Scientist: The surface in question is a patch on thioredoxin, from the Terrabacteria group, where exposed loops meet the ends of helices. A nanobody covers it, mostly with its third binding loop, CDR3. These are the two chains we start from, each numbered sequentially along the chain shown.
Target, thioredoxin: MEKEISSYEEFKEEIKEGTVLVDFYAIWCGPCQMLSPIIEEIANEHPEIKVLRVNTDKVQEAAAAYNIYSIPTLLYFKDGNLVDQSVGYRPKNSILAFLKIK
Starting nanobody: QVQLVESGGGLVQAGGSLRLSCAASGSISGIYVMGWYRQAPGKQREVVATSINGGIKEYADSVKGRFTISRDNDKNTVDLQMNNLKPEDTADYYCRAYRLVNGDLFVAYWGQGTQVTVSS

Predicted starting complex, target first:
Amino acid sequence: MEKEISSYEEFKEEIKEGTVLVDFYAIWCGPCQMLSPIIEEIANEHPEIKVLRVNTDKVQEAAAAYNIYSIPTLLYFKDGNLVDQSVGYRPKNSILAFLKIK
Amino acid sequence: QVQLVESGGGLVQAGGSLRLSCAASGSISGIYVMGWYRQAPGKQREVVATSINGGIKEYADSVKGRFTISRDNDKNTVDLQMNNLKPEDTADYYCRAYRLVNGDLFVAYWGQGTQVTVSS
């Protein structure tokens, strides 16, 4: 279940609780486009993970708040705490390892 | 290690024109995307125009037909020609560049900004 974030205030509310994966991207970004279907697949298979999409061209404040200097970048939160970060395109099995999923 | 320097901002009356320029220096090989963003007081920063390698240009709906982005790869500059300026175009304008690294990620750089004020 993916959600497109439209503001920094919405971003802050959505990361407060649970297990949250955030995908920072831009529409023109080829590696981001390759990653997007992989993230969607994981979201469908693991409904316990809240998946957020942040367009860095539209919600720059969220990217600035977490020092996102490159895209694609994945942030992984648990109960409001940033647990880990992944930078650049990765195949599905690498992303599952990043999320600690067999 | 990419430095971006904007110029050309200033005060202009409504209906007037300005040309902004942004020069890139440093580790500039692999700069694939350059663009202009703006931030008006009390608003979130928004994309204005983007120049993508291969000649693709994209514009925010609010500036189409009035603004033109152009890029000079020999000088490593990107310019924004702003015509028929309106008071709502008043903002800090920022140059942004993305450098493609190893084919798998884009690294972003920002300029310091240049102020544009359009008086009514």
């Amino acid at each position: 279940m993916e959600k497109e974030i439209s503001s920094y205030e919405e971003f802050k509310e959505e990361i407060k609780e649970g297990t949250v994966l955030v995908d920072f991207y831009a529409i023109w970004c080829g590696p981001c486009q390759m990653l997007s279907p992989i993230i969607e697949e994981i979201a469908n298979e693991h409904p316990e993970i809240k998946v957020l999409r942040v367009n860095t061209d539209k919600v720059q404040e969220a990217a600035a708040a977490y020092n996102i200097y490159s895209i694609p970048t994945l942030l992984y939160f648990k109960d409001g705490n940033l647990v880990d970060q992944s930078v650049g395109y990765r195949p599905k099995n690498s992303i599952l390892a990043f999320l600690k999923i067999k | 290690q990419v430095q971006l320097v904007e110029s050309g901002g200033g005060l202009v009356q409504a209906g007037g024109s300005l040309r902004l320029s942004c020069a890139a220096s440093g580790s500039i090989s692999g700069i694939y995307v350059m663009g202009w963003y703006r931030q008006a007081p009390g608003k979130q920063r928004e994309v204005v125009a983007t120049s993508i390698n291969g000649g693709i240009k994209e514009y925010a709906d609010s500036v189409k037909g009035r603004f033109t982005i152009s890029r000079d790869n020999d000088k490593n500059t990107v310019d924004l020609q702003m015509n028929n300026l309106k008071p709502e175009d008043t903002a800090d304008y920022y140059c942004r560049a993305y450098r493609l690294v190893n084919g798998d990620l884009f690294v972003a750089y920002w300029g310091q900004g240049t102020q544009v004020t359009v008086s009514s």
What does that patch look like from the binder's side?

Colleague: It is largely greasy, with polar edges. Target Trp28 is the centrepiece, next to Cys29 and Pro31 in the well-known redox active site. Binder Val33 (CDR1), Ile52 (CDR2), Tyr98 and Phe106 (both CDR3) all pack on it. Phe106 also touches target Cys29 and Pro31. Leu105 lies on target Ser70, Val87 and Gly88. The backbones of Asp104, Phe106 and Ala108 hydrogen-bond to the backbones of target Tyr89, Ile71 and Tyr69. At the polar edge, Tyr37 bonds to target Asp57 and Arg96 to target Gln60. All of this, structures and rankings alike, comes from computation, not from measurements.

Scientist: The first candidate carries two mutations, Glu58Thr in CDR2 and Asp104Phe in CDR3. How does it compare with the starting design, our first reference?

Colleague: It ranks lower, so the reference stays. Residue 58 has no steady target contact before or after. Phe104 keeps the backbone bond to target Tyr89 and adds packing on that tyrosine. The contacts therefore don't explain the drop, and the two mutations can't be separated.

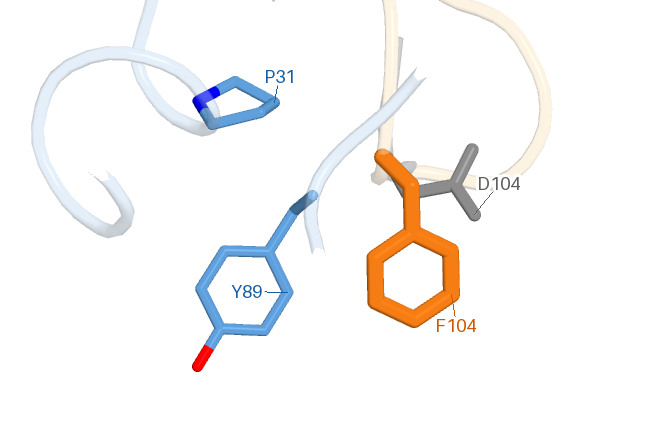
Asp104Phe near target Pro31 and Tyr89, with the old side chain in gray, the new one in orange and the target's residues in blue. In every panel, a dashed line is a polar contact in that particular model; the discussion ignores those that don't recur across predictions.

Scientist: Next is Val107Trp, also in CDR3, where the valine packs on target Ser70. What does the larger aromatic do?

Colleague: Predicted affinity is essentially unchanged, and the reference stays. Trp107 still packs on target Ser70 and reaches Tyr69 as well. Presumably the added contact is too peripheral to matter much.

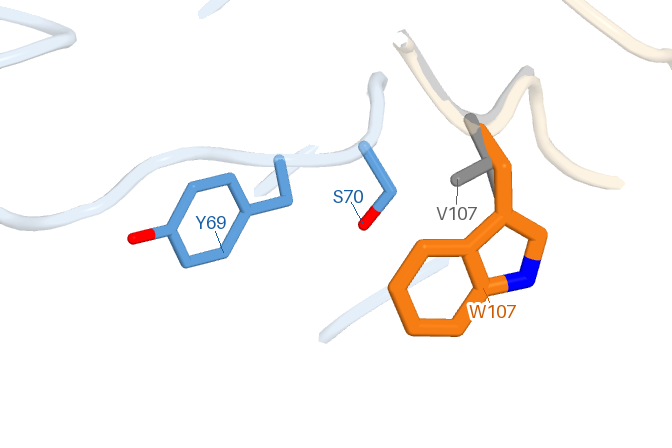
Val107Trp beside target Tyr69 and Ser70.

Scientist: Then a candidate with two tryptophans: Val33Trp in CDR1, against target Trp28, and Asp104Trp in CDR3, beside target Tyr89.

Colleague: This pair is predicted to destabilize the complex severely, and it isn't kept. The model finds no reliable placement for the binder, so there are no new contacts to read. Tryptophan is much bulkier than valine or aspartate, and crowding is a plausible cause, but which mutation does the damage is unknown.

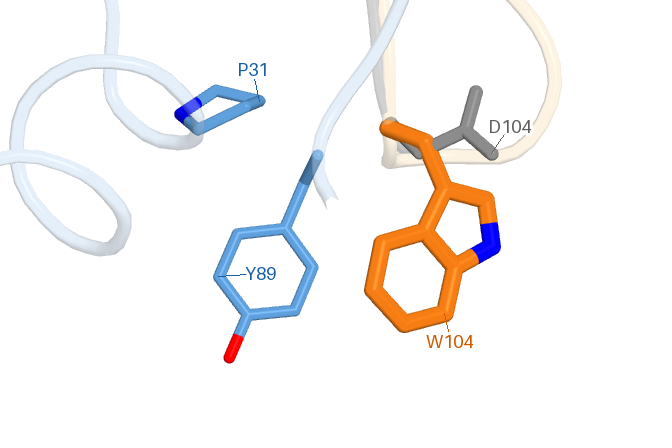
Asp104Trp near target Pro31 and Tyr89.

Scientist: What about Arg96Asn with Tyr98Asn, both in CDR3? The arginine bonds to target Gln60, and the tyrosine packs on target Trp28 and Ile71.

Colleague: It ranks level with the reference, which remains in place. Asn96 loses the bond to Gln60, and Asn98 keeps Trp28 but lets go of Ile71. Binder Tyr32, in CDR1, now packs on Trp28, which may offset part of the loss.

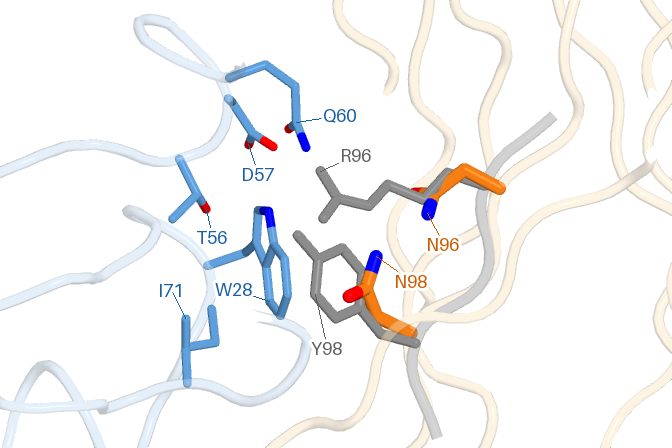
Arg96Asn and Tyr98Asn near target Trp28, Thr56, Asp57, Gln60 and Ile71.

Scientist: The next candidate changes four CDR3 residues at once: Arg96Tyr, Leu105Trp, Phe106Glu and Ala108Phe.

Colleague: Predicted affinity decreases sharply, and none of the four is carried forward. The binder no longer has a dependable position in the model. One likely contributor is Phe106Glu, which puts a charge where an aromatic ring had packed on target Trp28, Cys29 and Pro31. With four mutations together, that remains a guess.

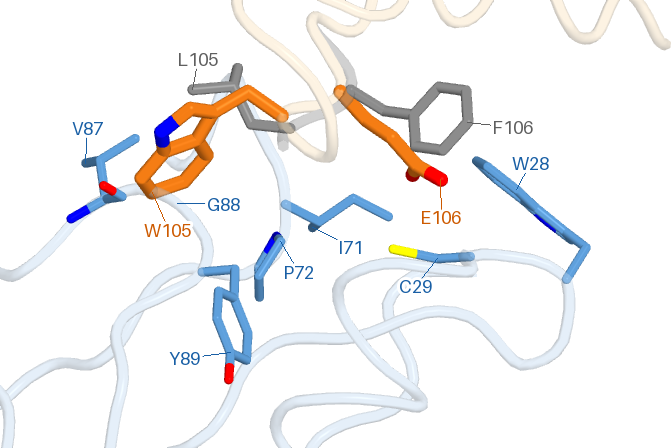
Leu105Trp and Phe106Glu, laid onto the reference's pose, near target Trp28, Cys29, Ile71, Pro72, Val87, Gly88 and Tyr89.

Scientist: Now a single mutation, Leu105Tyr. The leucine lies on target Ser70, Val87 and Gly88.

Colleague: This one ranks higher and becomes the new reference. Tyr105 packs on the same three target residues, while neighbouring Tyr98 gives up Ile71 and keeps Trp28. Since the contact list doesn't grow, the gain may come from tyrosine's polar hydroxyl at a patch that isn't purely greasy.

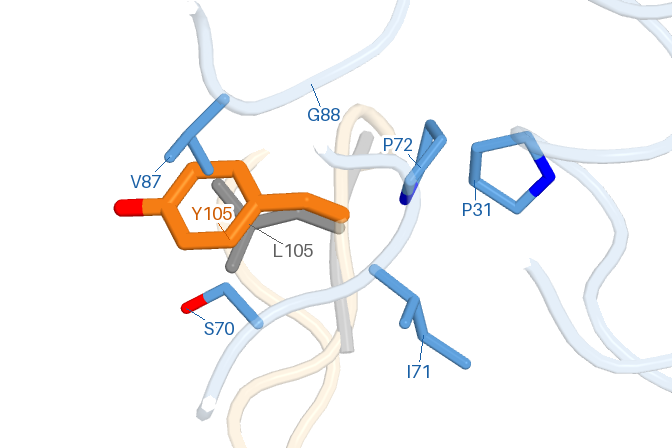
Leu105Tyr near target Pro31, Ser70, Ile71, Pro72, Val87 and Gly88.

Scientist: With Tyr105 in place, what do two arginines do in CDR3, Tyr98Arg and Phe106Arg? Both original rings pack on target Trp28.

Colleague: The pair is predicted to destabilize the complex strongly, so the reference holds. No trustworthy pose emerges. Replacing two aromatic rings with charged chains probably suits this greasy surface poorly, though the result doesn't divide the blame.

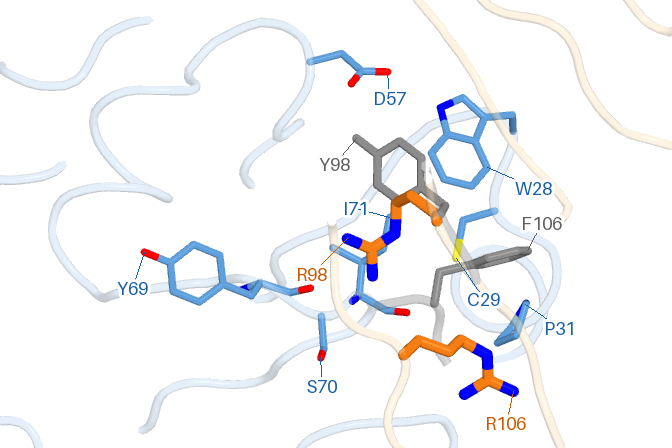
Tyr98Arg and Phe106Arg, laid onto the reference's pose, near target Trp28, Cys29, Pro31, Asp57, Tyr69, Ser70 and Ile71.

Scientist: The following candidate has four mutations across three loops: Tyr32Glu in CDR1, Ile52Leu in CDR2, and Asp104Leu and Tyr105Glu in CDR3.

Colleague: Predicted affinity increases, and all four are carried into a new reference. Glu32 has no steady target contact, as with Tyr32 before it, and Leu52 packs on target Trp28 just as isoleucine did. Leu104 keeps its backbone bond to target Tyr89 and now packs on it too. Glu105 makes only light contact around Ser70 and Gly88. Elsewhere, Leu100 gains target Pro31, while Gln44 loses its bond to target Glu61. The extra greasy contacts may help, but no single mutation can take the credit.

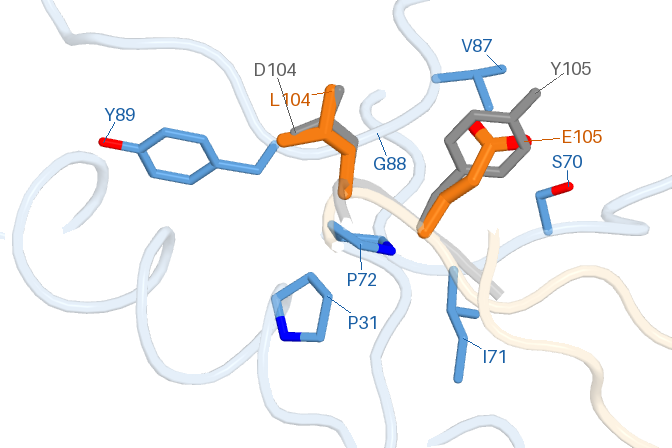
Asp104Leu and Tyr105Glu near target Pro31, Ser70, Ile71, Pro72, Val87, Gly88 and Tyr89.

Scientist: Phe106 returns alone, as Phe106Val. Does a smaller greasy side chain do the job?

Colleague: No, the candidate ranks far lower, and phenylalanine stays. Val106 still packs on target Trp28, and its backbone bond to Ile71 survives, but contact with Cys29 and Pro31 is gone. The likely reason is size: valine is too small to cover all three residues.

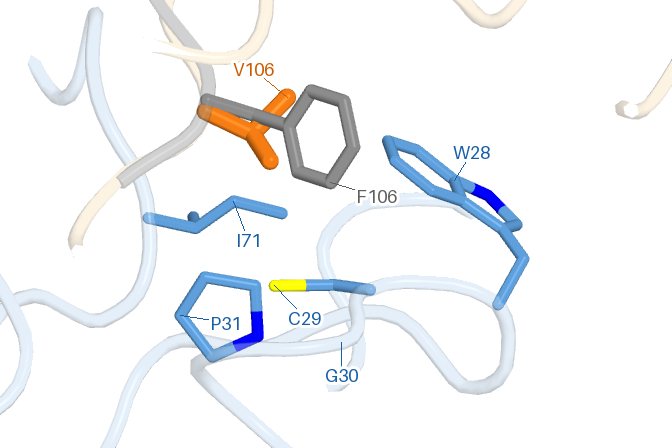
Phe106Val near target Trp28, Cys29, Gly30, Pro31 and Ile71.

Scientist: And Val33Lys in CDR1, which brings a positive charge close to target Trp28 and Asp57?

Colleague: The ranking barely moves, and the reference is kept. Lys33 still packs on Trp28 and forms a salt bridge with Asp57. Glu32 also packs on Trp28, and Glu105 bonds to target Ser70. Against that, Tyr37 loses its bond to Asp57 and Arg96 its bond to Gln60. Gains and losses seem to cancel.

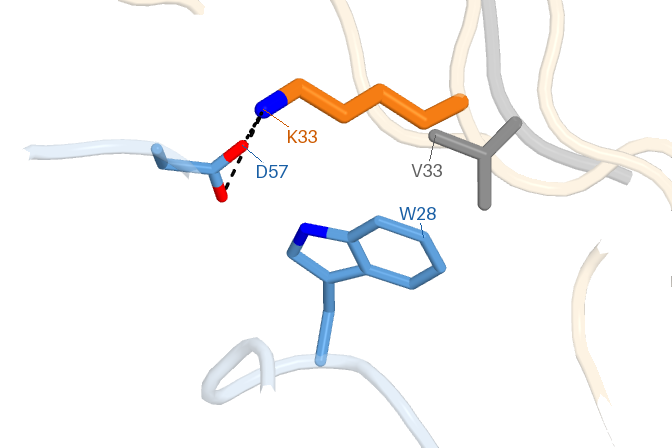
Val33Lys near target Trp28 and Asp57.

Scientist: Leu52Arg comes next, in CDR2, where the leucine packs on target Trp28.

Colleague: It ranks lower, so leucine stays. Arg52 still packs on Trp28. Tyr98 even picks up target Ile71, and Glu105 bonds to Ser70. The contacts alone would not predict a loss; perhaps a charged chain is a poorer partner for this greasy spot.

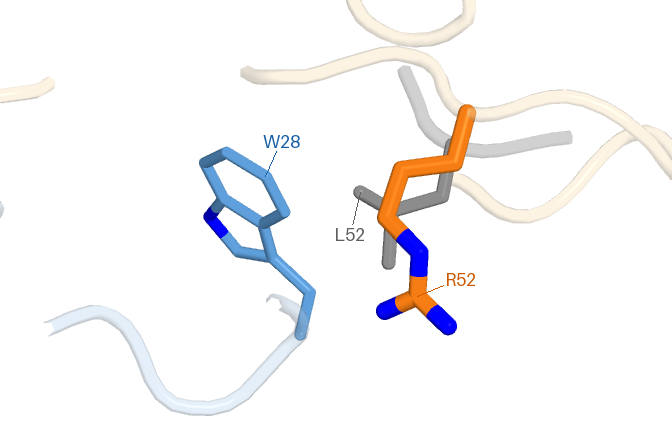
Leu52Arg near target Trp28.

Scientist: Now four together: Leu52Gly in CDR2, with Leu104Gly, Glu105Lys and Phe106Lys in CDR3.

Colleague: Predicted affinity falls steeply, and the reference is unchanged. The model can't place the binder reliably. The candidate strips greasy side chains from three contact positions, which is probably costly, but the share of each mutation can't be told.

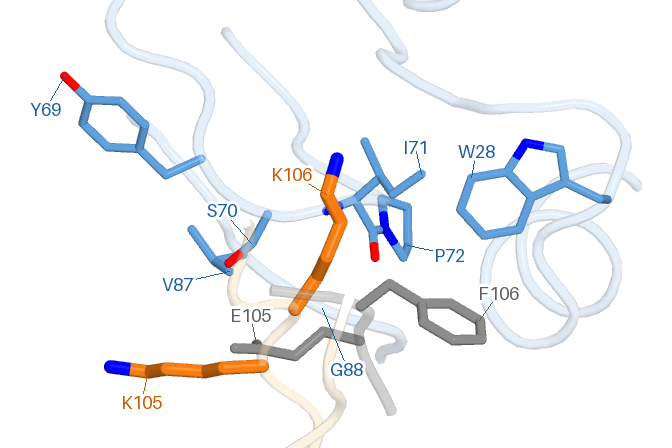
Glu105Lys and Phe106Lys, laid onto the reference's pose, near target Trp28, Tyr69, Ser70, Ile71, Pro72, Val87 and Gly88.

Scientist: Tyr98Asn appeared earlier alongside a change at Arg96. What happens when it is made alone in the current reference?

Colleague: It is predicted neither to stabilize nor to destabilize the complex noticeably, and tyrosine stays. Asn98 still packs on target Trp28. Arg96 trades its bond with Gln60 for a salt bridge with target Asp57, which may help balance the loss of the ring.

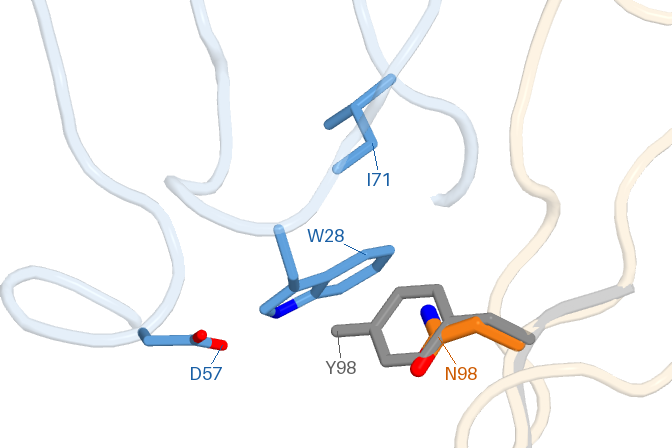
Tyr98Asn near target Trp28, Asp57 and Ile71.

Scientist: How about Leu52Phe in CDR2 paired with Tyr98Glu in CDR3, both facing target Trp28?

Colleague: The pair ranks far lower and is dropped. Its position on the target is too uncertain to yield contacts. Glu98 would bring a negative charge to a site that already holds target Asp57, so repulsion is possible, but Leu52Phe could equally be at fault.

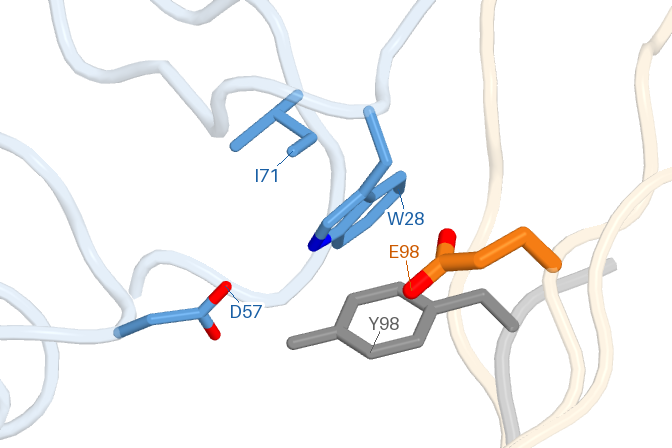
Tyr98Glu near target Trp28, Asp57 and Ile71.

Scientist: Another set of four: Leu52Glu in CDR2, and Arg96Lys, Glu105Gly and Phe106Ile in CDR3.

Colleague: A large predicted loss of affinity, so nothing is carried forward. Again, there is no pose to rely on. Phe106Ile swaps the ring for a smaller greasy chain, much as valine did, and Leu52Glu puts a charge against Trp28. Either may contribute; the candidate doesn't show how much.

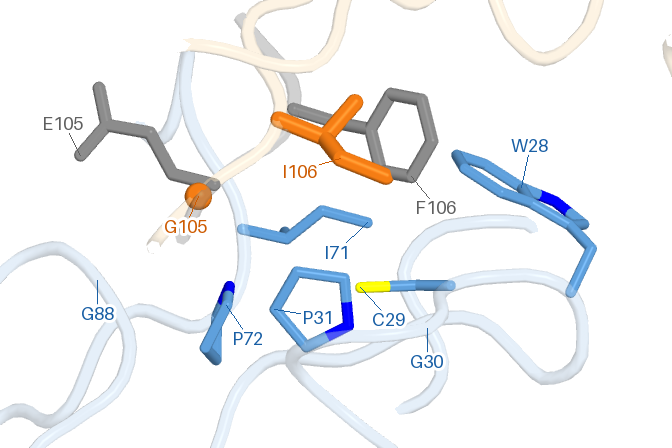
Glu105Gly and Phe106Ile near target Trp28, Cys29, Gly30, Pro31, Ile71, Pro72 and Gly88.

Scientist: Then Phe106Pro on its own.

Colleague: It is predicted to destabilize the complex heavily, and phenylalanine is retained. The binder settles in a different pose, where Pro106 packs on target Pro31, Met34 and Tyr89. Contact with Trp28 and Cys29 disappears, as does the backbone bond to Ile71. Proline is smaller and stiffer, and apparently can't replace the ring here.

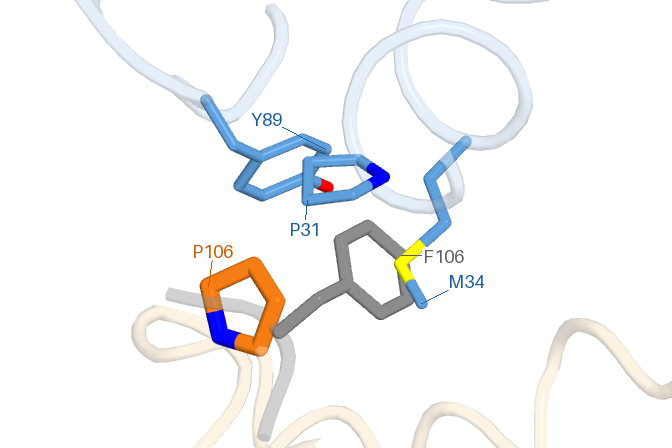
Phe106Pro near target Pro31, Met34 and Tyr89, with the old binder laid onto the new pose.

Scientist: Next, Val33Phe in CDR1 with Tyr98Gln, Leu100Met and Leu104Met in CDR3. In the reference, Leu100 packs on target Pro31 and Leu104 on target Tyr89.

Colleague: This candidate ranks far below the reference, which stays. The model gives no settled interface. The two methionines are still greasy, so the larger Phe33 or the ringless Gln98 may be the more likely problem, but nothing here isolates them.

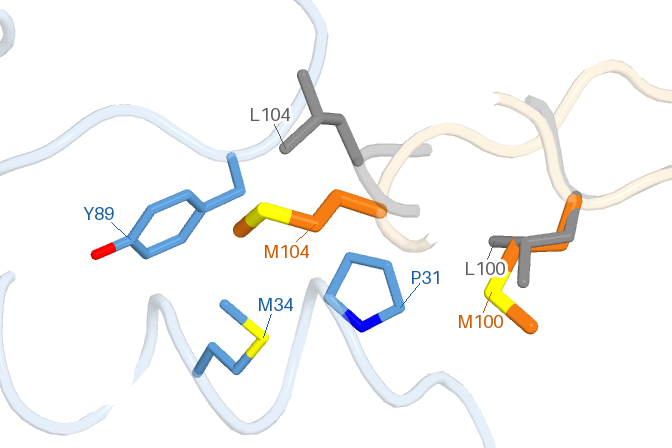
Leu100Met and Leu104Met, laid onto the reference's pose, near target Pro31, Met34 and Tyr89.

Scientist: Leu104Met also comes paired with Leu52Arg. What does that combination do?

Colleague: Predicted affinity decreases, and both leucines remain. Met104 keeps both the packing and the backbone bond on target Tyr89, Arg52 still packs on Trp28, and Glu105 bonds to Ser70. Leu52Arg alone also ranked lower, so it may account for the drop; the contacts don't settle it.

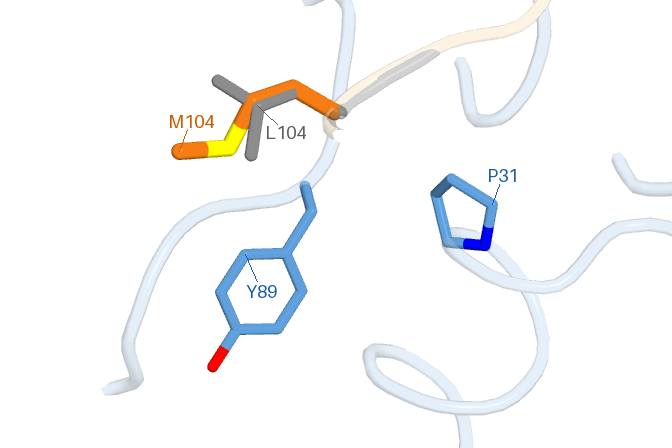
Leu104Met near target Pro31 and Tyr89.

Scientist: And Tyr98Trp with Ala108Ser, both in CDR3?

Colleague: The pair is predicted to stabilize the complex, and both mutations enter the reference. Trp98 packs on target Trp28 and also on Ile71. Ser108 keeps its backbone bond to target Tyr69, and its side chain adds another to that residue's backbone. Glu105 now bonds to Ser70, and Trp110 packs on Tyr69, while Arg96 loses Gln60. A broader ring and a small polar group both seem to suit their places, though their effects aren't separated.

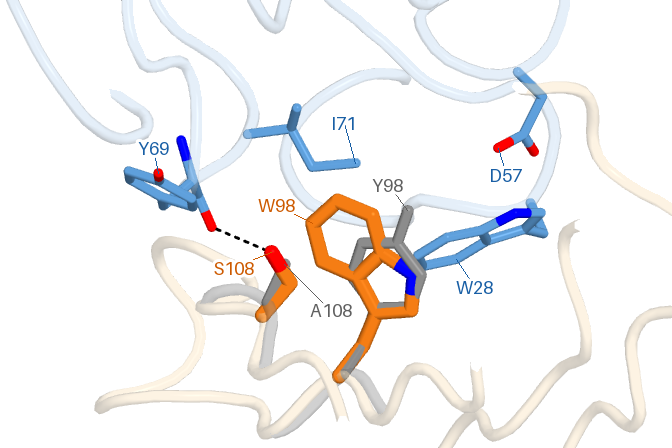
Tyr98Trp and Ala108Ser near target Trp28, Asp57, Tyr69 and Ile71.

Scientist: So where does the reference end up?

Colleague: At this sequence, the best of all the candidates, which ranks far higher than the starting design.
Final nanobody: QVQLVESGGGLVQAGGSLRLSCAASGSISGIEVMGWYRQAPGKQREVVATSLNGGIKEYADSVKGRFTISRDNDKNTVDLQMNNLKPEDTADYYCRAWRLVNGLEFVSYWGQGTQVTVSS
It differs from the start by Tyr32Glu, Ile52Leu, Tyr98Trp, Asp104Leu, Leu105Glu and Ala108Ser.

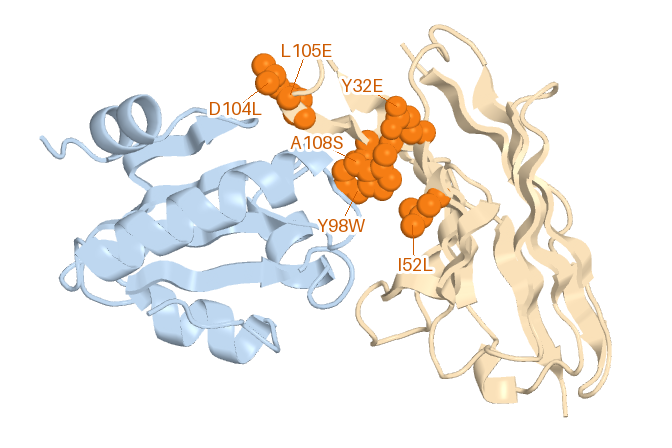
The whole final complex, with the target in pale blue, the binder in pale orange and the side chains that differ from the start as orange spheres.

Scientist: What does this target want from a binder, then?

Colleague: Above all, the predictions favor a large aromatic at 106, covering target Trp28, Cys29 and Pro31. Valine and proline alone each cost a great deal, and every candidate with isoleucine, lysine, arginine or glutamate there also fell far.

Around Trp28, they favor a medium-sized greasy residue at 52, either isoleucine or leucine; arginine ranks lower. Valine serves well at 33, and lysine is tolerated. Position 98 accepts tyrosine or asparagine, and tryptophan belongs to the best pair. Arginine, glutamate and glutamine at 98 appeared only in combinations that failed badly, so the case against them is suggestive.

Toward target Tyr89, leucine at 104 is in the best design, but it arrived with other mutations. At 105, facing Ser70, tyrosine beats leucine on its own, and glutamate came in with a successful group. Serine at 108 looks useful for its extra bond to the Tyr69 backbone, again with shared credit.

The Arg96 bond to Gln60 seems dispensable, since the best design lacks it. What to avoid is shrinking or charging residue 106, or putting arginine at 52. And a longer contact list is no guarantee: several candidates gained contacts without ranking any higher.